# A nanobody against a Thermofilum DNA-binding protein

The starting design is a 117-residue nanobody (VHH) that sits side-on against a DNA-binding protein from Thermofilum, using its framework as well as its CDR loops.

Target sequence: MGFTAASMLARVESLEKLSYAKVTRLRLGDGQRKVEVEIPDRVLAEAGLTPGEGDLLEVEVRKELGDTRDWDIVMRGEVYLKRSNPPRVYVSLWGLQLVLEDPEALKNFDIGDKLYLFIRAKK

Starting nanobody: QVQLVESGGGLVQPGGSLRLSCAASRSILDFYSTGWYRQAPGKERESVASHYSSGSTYYADSVKGRFTISRDNAKNTVYLQMNSLKPEDTAVYYCTTVEKETGYKSWGQGTQVTVSS

The structures here are computed rather than measured, as is every verdict on whether a mutation helps, harms or leaves binding alone. Numbering runs sequentially along each chain and follows no antibody scheme.

CDR3 lies along a target strand, with binder T102 and K105 pairing backbone to backbone with target R76 and V74. The target loop from L65 to W71 meets all three CDRs, and its R69 lies among binder Y37, S47, Y52 and Y58. In the framework, binder R45 forms a salt bridge with target D72, W107 rests on E46 and A47 of a target helix, and the N-terminus reaches target R42. Each mutant is compared with its parent, the best design up to that point.

## The margin of CDR1

T34M leaves the nanobody about as likely to bind as before, by the model. Neither threonine nor methionine holds a steady contact with the target from this CDR1 position. Elsewhere, binder V98 picks up target L65 while the backbone of binder W107 loses its hydrogen bond to target E46. The mutation is not kept.

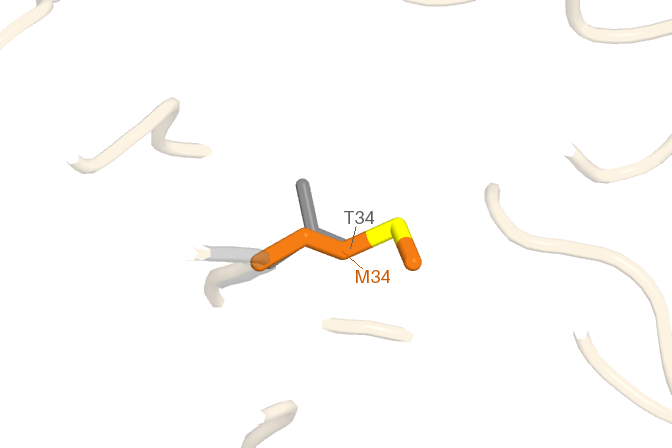
T34M, with the old side chain in gray and the new one in orange; target residues, blue in the close-ups, are too distant to be drawn here. Dashes in these pictures mark polar contacts in a single prediction; the text follows the consensus of the predictions, so the two can differ.

## CDR3 along the target strand

K105L makes binding far less likely in the model. Besides pairing with the strand, the parent's lysine lies against target V74 and hydrogen bonds to the backbone of target T68 and W71. Leucine is hydrophobic like the lysine's stem but has no amine to offer those carbonyls. That loss may be why the mutant cannot be placed reliably on the target.

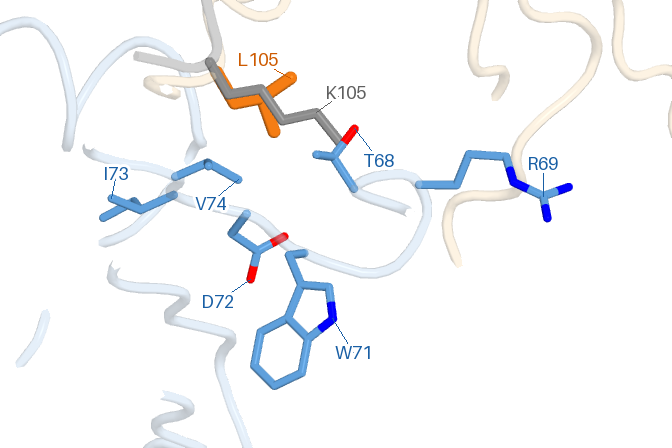
K105L laid onto the parent's pose, with target T68, R69, W71, D72, I73 and V74.

With E101G, the predicted chance of binding falls sharply. Binder E101 leans on target W94 and uses its backbone to hydrogen bond to target R76, whereas the mutant has no dependable docked position. Glycine could in principle make the same backbone bond, so I suspect the cost lies in the lost packing and a floppier CDR3.

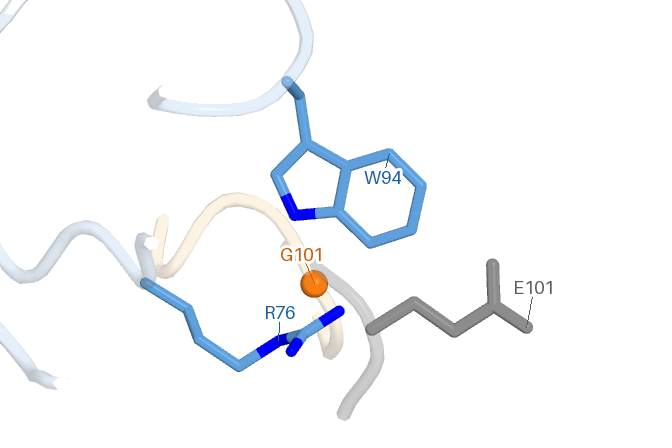
E101G beside target R76 and W94.

The G103W mutant is far less likely to bind, by the model. The parent's glycine only grazes target V74, M75 and R76, which can look like an invitation to add a side chain. With tryptophan, however, no convincing complex emerges. CDR3 probably runs too close to the strand here to take a bulky group without rearranging, or needs a backbone shape that glycine adopts easily.

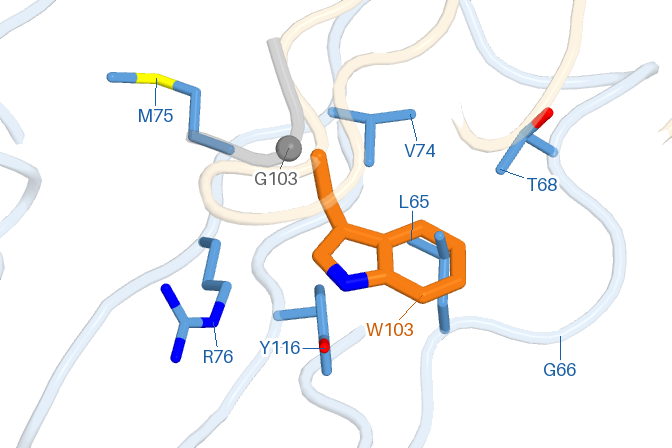
G103W superimposed on the parent's pose, among target L65, G66, T68, V74, M75, R76 and Y116.

K105F lowers the modelled likelihood of binding by a wide margin, and the mutant's placement is uncertain. Like leucine, phenylalanine cannot donate the lysine's hydrogen bonds to the backbone of target T68 and W71. Taken together, the two mutants suggest that this site needs a polar tip more than extra hydrophobic surface against target V74. The starting design is still the parent.

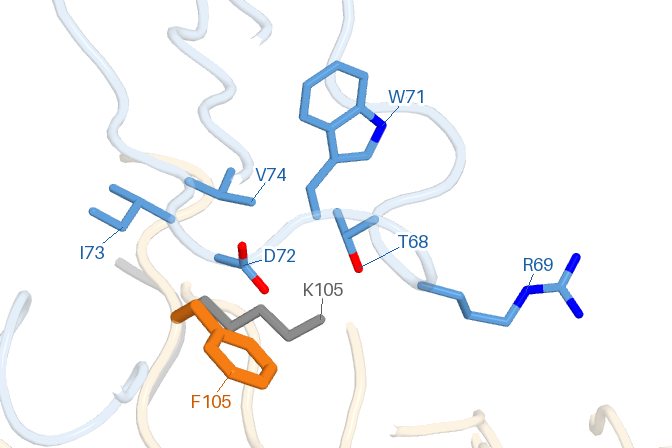
K105F laid onto the parent's pose, with target T68, R69, W71, D72, I73 and V74.

## CDR2 and target R69

By the model, Y52P makes the nanobody far more likely to bind, and this mutant becomes the parent. The tyrosine hydrogen bonds to target R69, while the proline has no lasting contact with the target. The gains appear elsewhere, as binder S50 settles against R69 and binder V98 against target L65. Proline may restrain CDR2 in a useful shape, or removing the ring may let the arginine seat better. The V98 contact is unlikely to be the whole explanation, since it also appears in T34M without benefit.

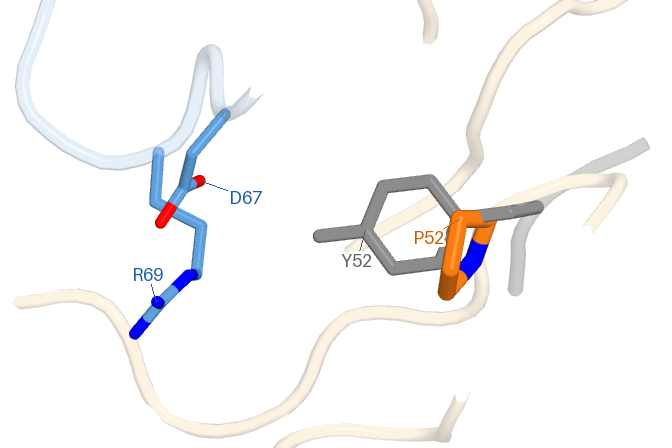
Y52P with target D67 and R69.

## Around target W94 and the L65–W71 loop

T102E makes no appreciable difference to the predicted chance of binding and is not carried forward. Glutamate in this CDR3 position keeps both the backbone pairing with target R76 and the packing against target W94. The pairing needs no particular side chain, and glutamate's methylene groups can presumably stand in for threonine against the ring in this parent.

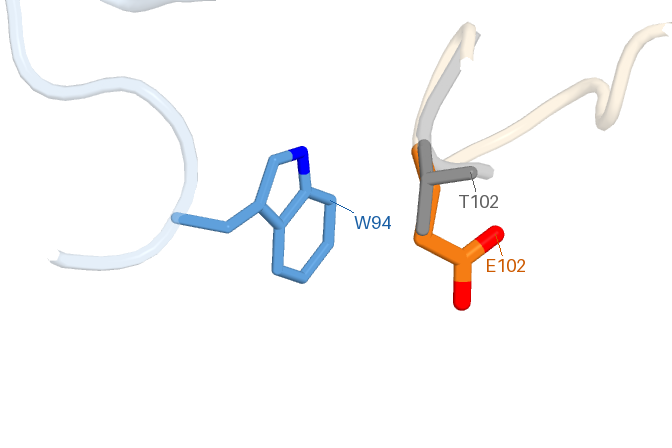
T102E next to target W94.

Y32K gives a nanobody that the model finds far less likely to bind. In the parent, this CDR1 tyrosine covers target L65 and G66 and hydrogen bonds to the G66 backbone. The lysine mutant finds no well-defined position on the target. Lysine can donate a hydrogen bond too, but a flexible, charged chain is probably a poor substitute for a flat ring beside a leucine.

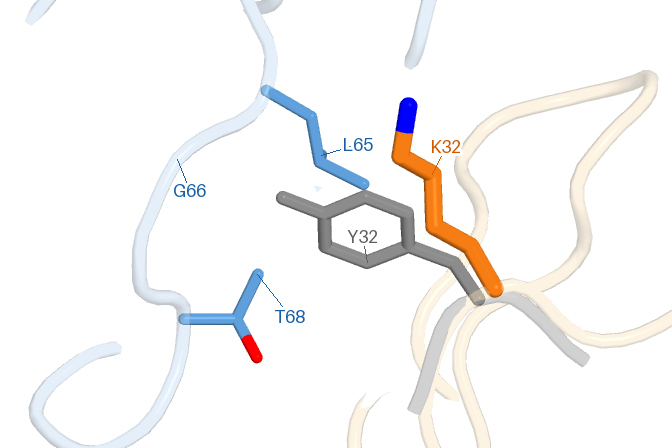
Y32K with target L65, G66 and T68.

After Y58F, binding is about as likely as in the parent, according to the model. Phenylalanine lies against target R69 just as the tyrosine does. This CDR2 position seems to contribute through its ring, a good partner for arginine, with little help from the hydroxyl. The parent keeps Y58.

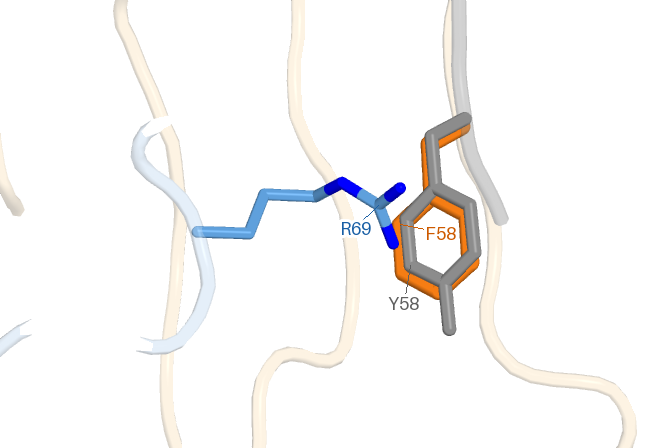
Y58F alongside target R69.

Y104I raises the modelled likelihood of binding and joins Y52P in the parent. The CDR3 tyrosine rests against target M75, whereas isoleucine only brushes target V43, V74 and M75. Meanwhile the backbone of binder E101 gains a hydrogen bond to target W94. My reading is that a smaller hydrophobic side chain lets the neighbouring part of CDR3 sit better, which outweighs the direct packing given up.

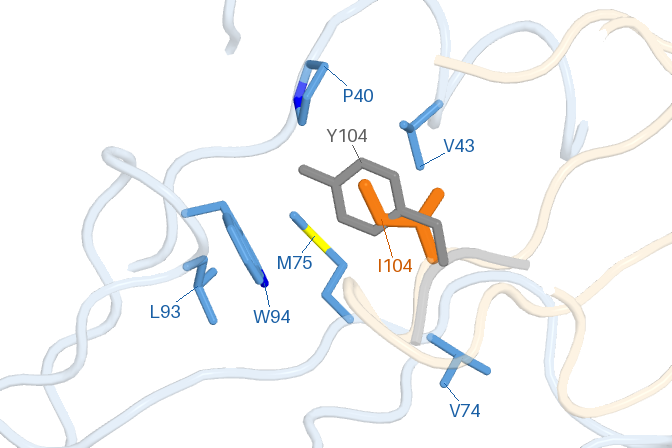
Y104I among target P40, V43, V74, M75, L93 and W94.

## CDR3 between target W94 and W71

The T102L mutant is less likely to bind than this parent, by the model. Leucine preserves the pairing with target R76 and the contact with target W94, and binder Y32 gains some packing against target G66. However, the hydrogen bond from the binder E101 backbone to W94 disappears, as does the contact of binder S47 with target R69. Leucine might seem a natural partner for tryptophan, but its bulk may disturb the fit around the ring.

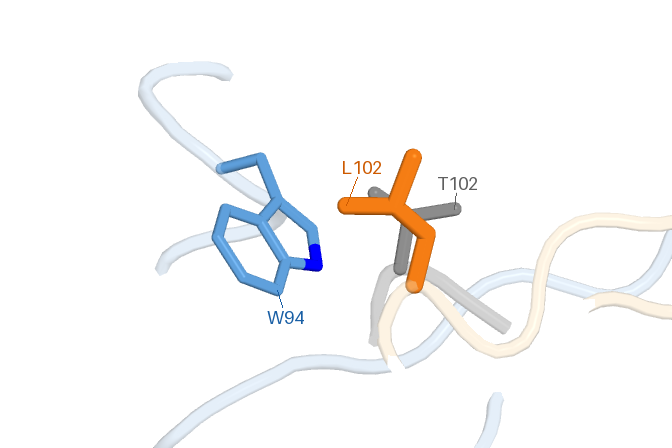
T102L next to target W94.

G103M brings a steep drop in the predicted chance of binding. Where glycine makes only glancing contact, methionine presses against target L65, M75, R76 and Y116. In exchange, binder Y32 loses its hydrogen bond to the target G66 backbone, and binder V98 comes away from target L65 and T68. The added side chain appears to wedge the target loop away from the nanobody, a crowding effect that would also fit G103W.

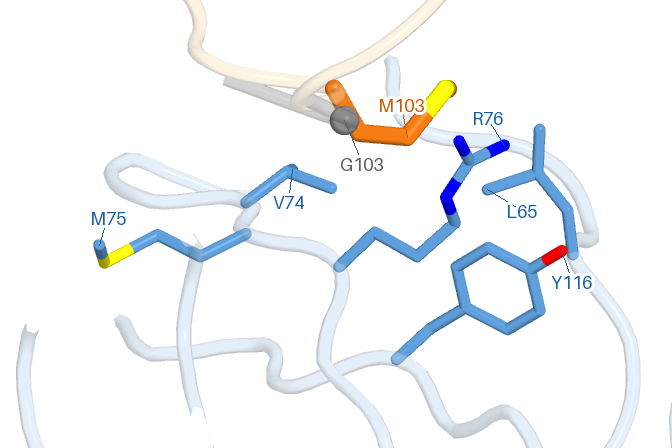
G103M among target L65, V74, M75, R76 and Y116.

K105L, now made alongside Y52P and Y104I, is far less likely to bind in the model. As before, the lysine's hydrogen bonds to the backbone of target T68 and W71 are impossible for leucine, and no trustworthy arrangement of the complex is found. The mutations at 52 and 104 evidently do not make this lysine dispensable.

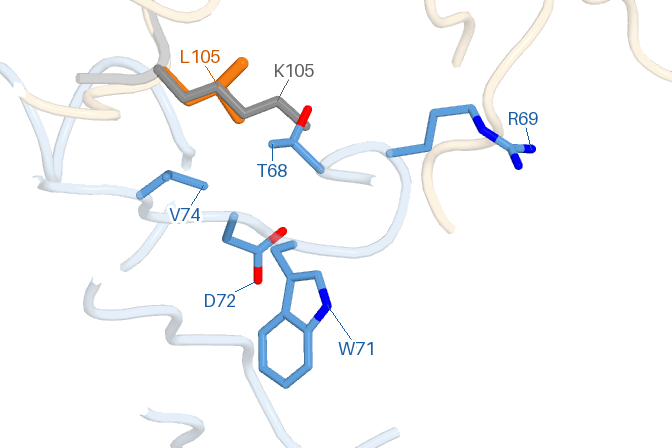
K105L overlaid on the parent's pose, with target T68, R69, W71, D72 and V74.

Repeating T102E in the current parent makes binding less likely, by the model. Glutamate still pairs with target R76 and touches target W94, and its own backbone now hydrogen bonds to W94 while that of binder E101 no longer does. The same mutation is neutral before Y104I, when the E101 bond is not there to lose. That may explain the difference, and it shows why a tolerated mutation needs checking again once a neighbour changes.

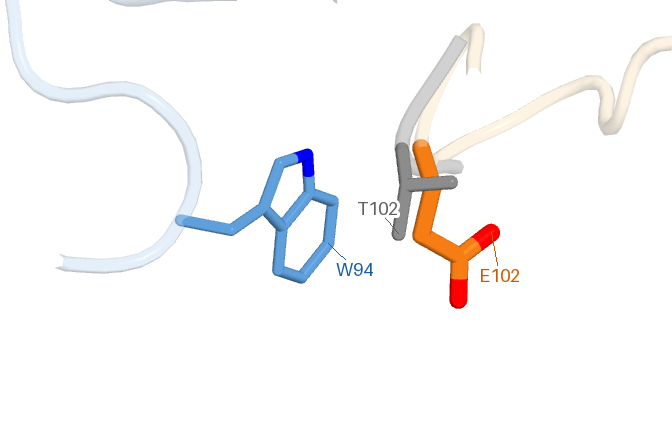
T102E beside target W94.

For T102H, the model gives a lower likelihood of binding. Histidine keeps the threonine's contacts with target R76 and W94, but the binder E101 backbone again lets go of W94. Leucine, glutamate and histidine differ widely in chemistry yet share this loss, which suggests that threonine's compact, beta-branched shape is what suits this parent. T102 stays.

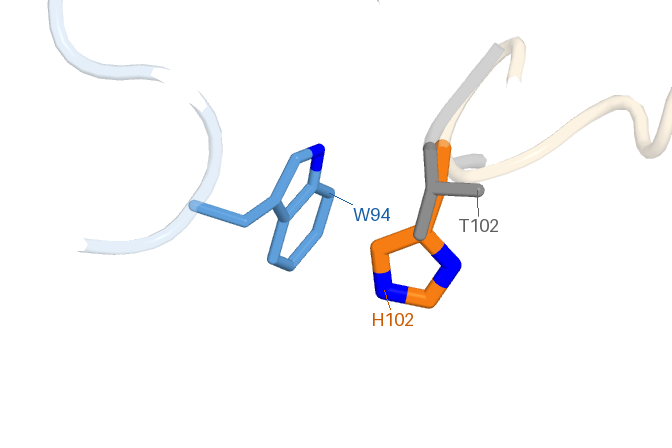
T102H next to target W94.

## CDR1 against target L65 and G66

Y32L reduces the predicted chance of binding and is not kept. Leucine retains the contact with target L65 but cannot make the tyrosine's hydrogen bond to the target G66 backbone. The bond between binder E101 and target W94 also goes, for no reason evident in the local contacts. The penalty is milder than for Y32K, although the parents differ, so hydrophobic packing probably does part of the tyrosine's job and the hydroxyl another part.

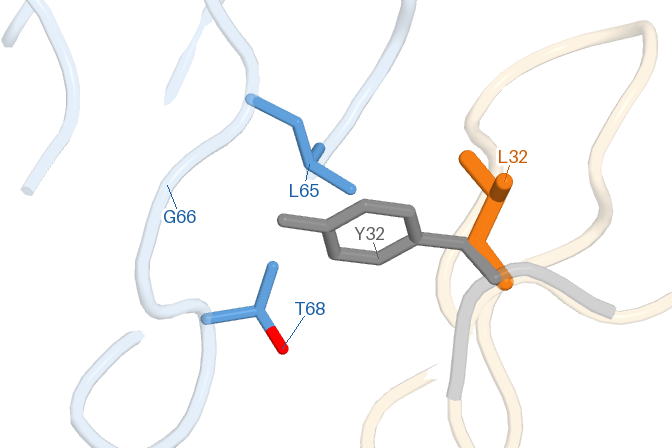
Y32L with target L65, G66 and T68.

## The interface as a whole

The best design overall carries Y52P and Y104I. By the model it is far more likely to bind than the starting nanobody, and its interface is predicted with confidence.

Final nanobody: QVQLVESGGGLVQPGGSLRLSCAASRSILDFYSTGWYRQAPGKERESVASHPSSGSTYYADSVKGRFTISRDNAKNTVYLQMNSLKPEDTAVYYCTTVEKETGIKSWGQGTQVTVSS

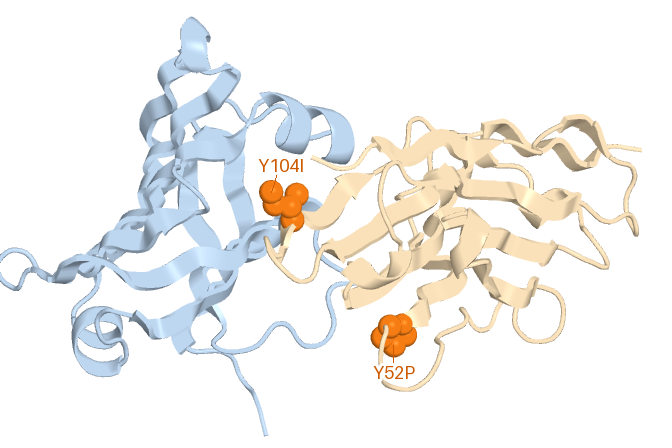
The whole final complex, with the target in pale blue, the nanobody in pale orange and the side chains changed by Y52P and Y104I as orange spheres.

The predictions favor a binder whose CDR3 backbone pairs with target V74 and R76. Along that stretch they prefer lysine at 105 to reach the backbone of target T68 and W71, glycine at 103, and glutamate at 101 with a compact threonine at 102 against target W94. The target loop is best met by tyrosine at binder position 32, offering both a ring and a hydroxyl, with binder V98 against target L65 and T68. Either tyrosine or phenylalanine serves at binder position 58, beside target R69.

Binder Y37, S47 and S50 also surround that arginine, while binder R45 and W107 hold target D72 and the helix, and binder E44 touches target K123. These positions, like V98, are never mutated, so their preferences are untested.

At binder positions 52 and 104, the predictions favor proline and isoleucine respectively over tyrosine, even though each touches the target less. They argue against hydrophobic replacements for K105, bulk at 103, glycine at 101, lysine or leucine at 32, and larger side chains at 102 once I104 is in place.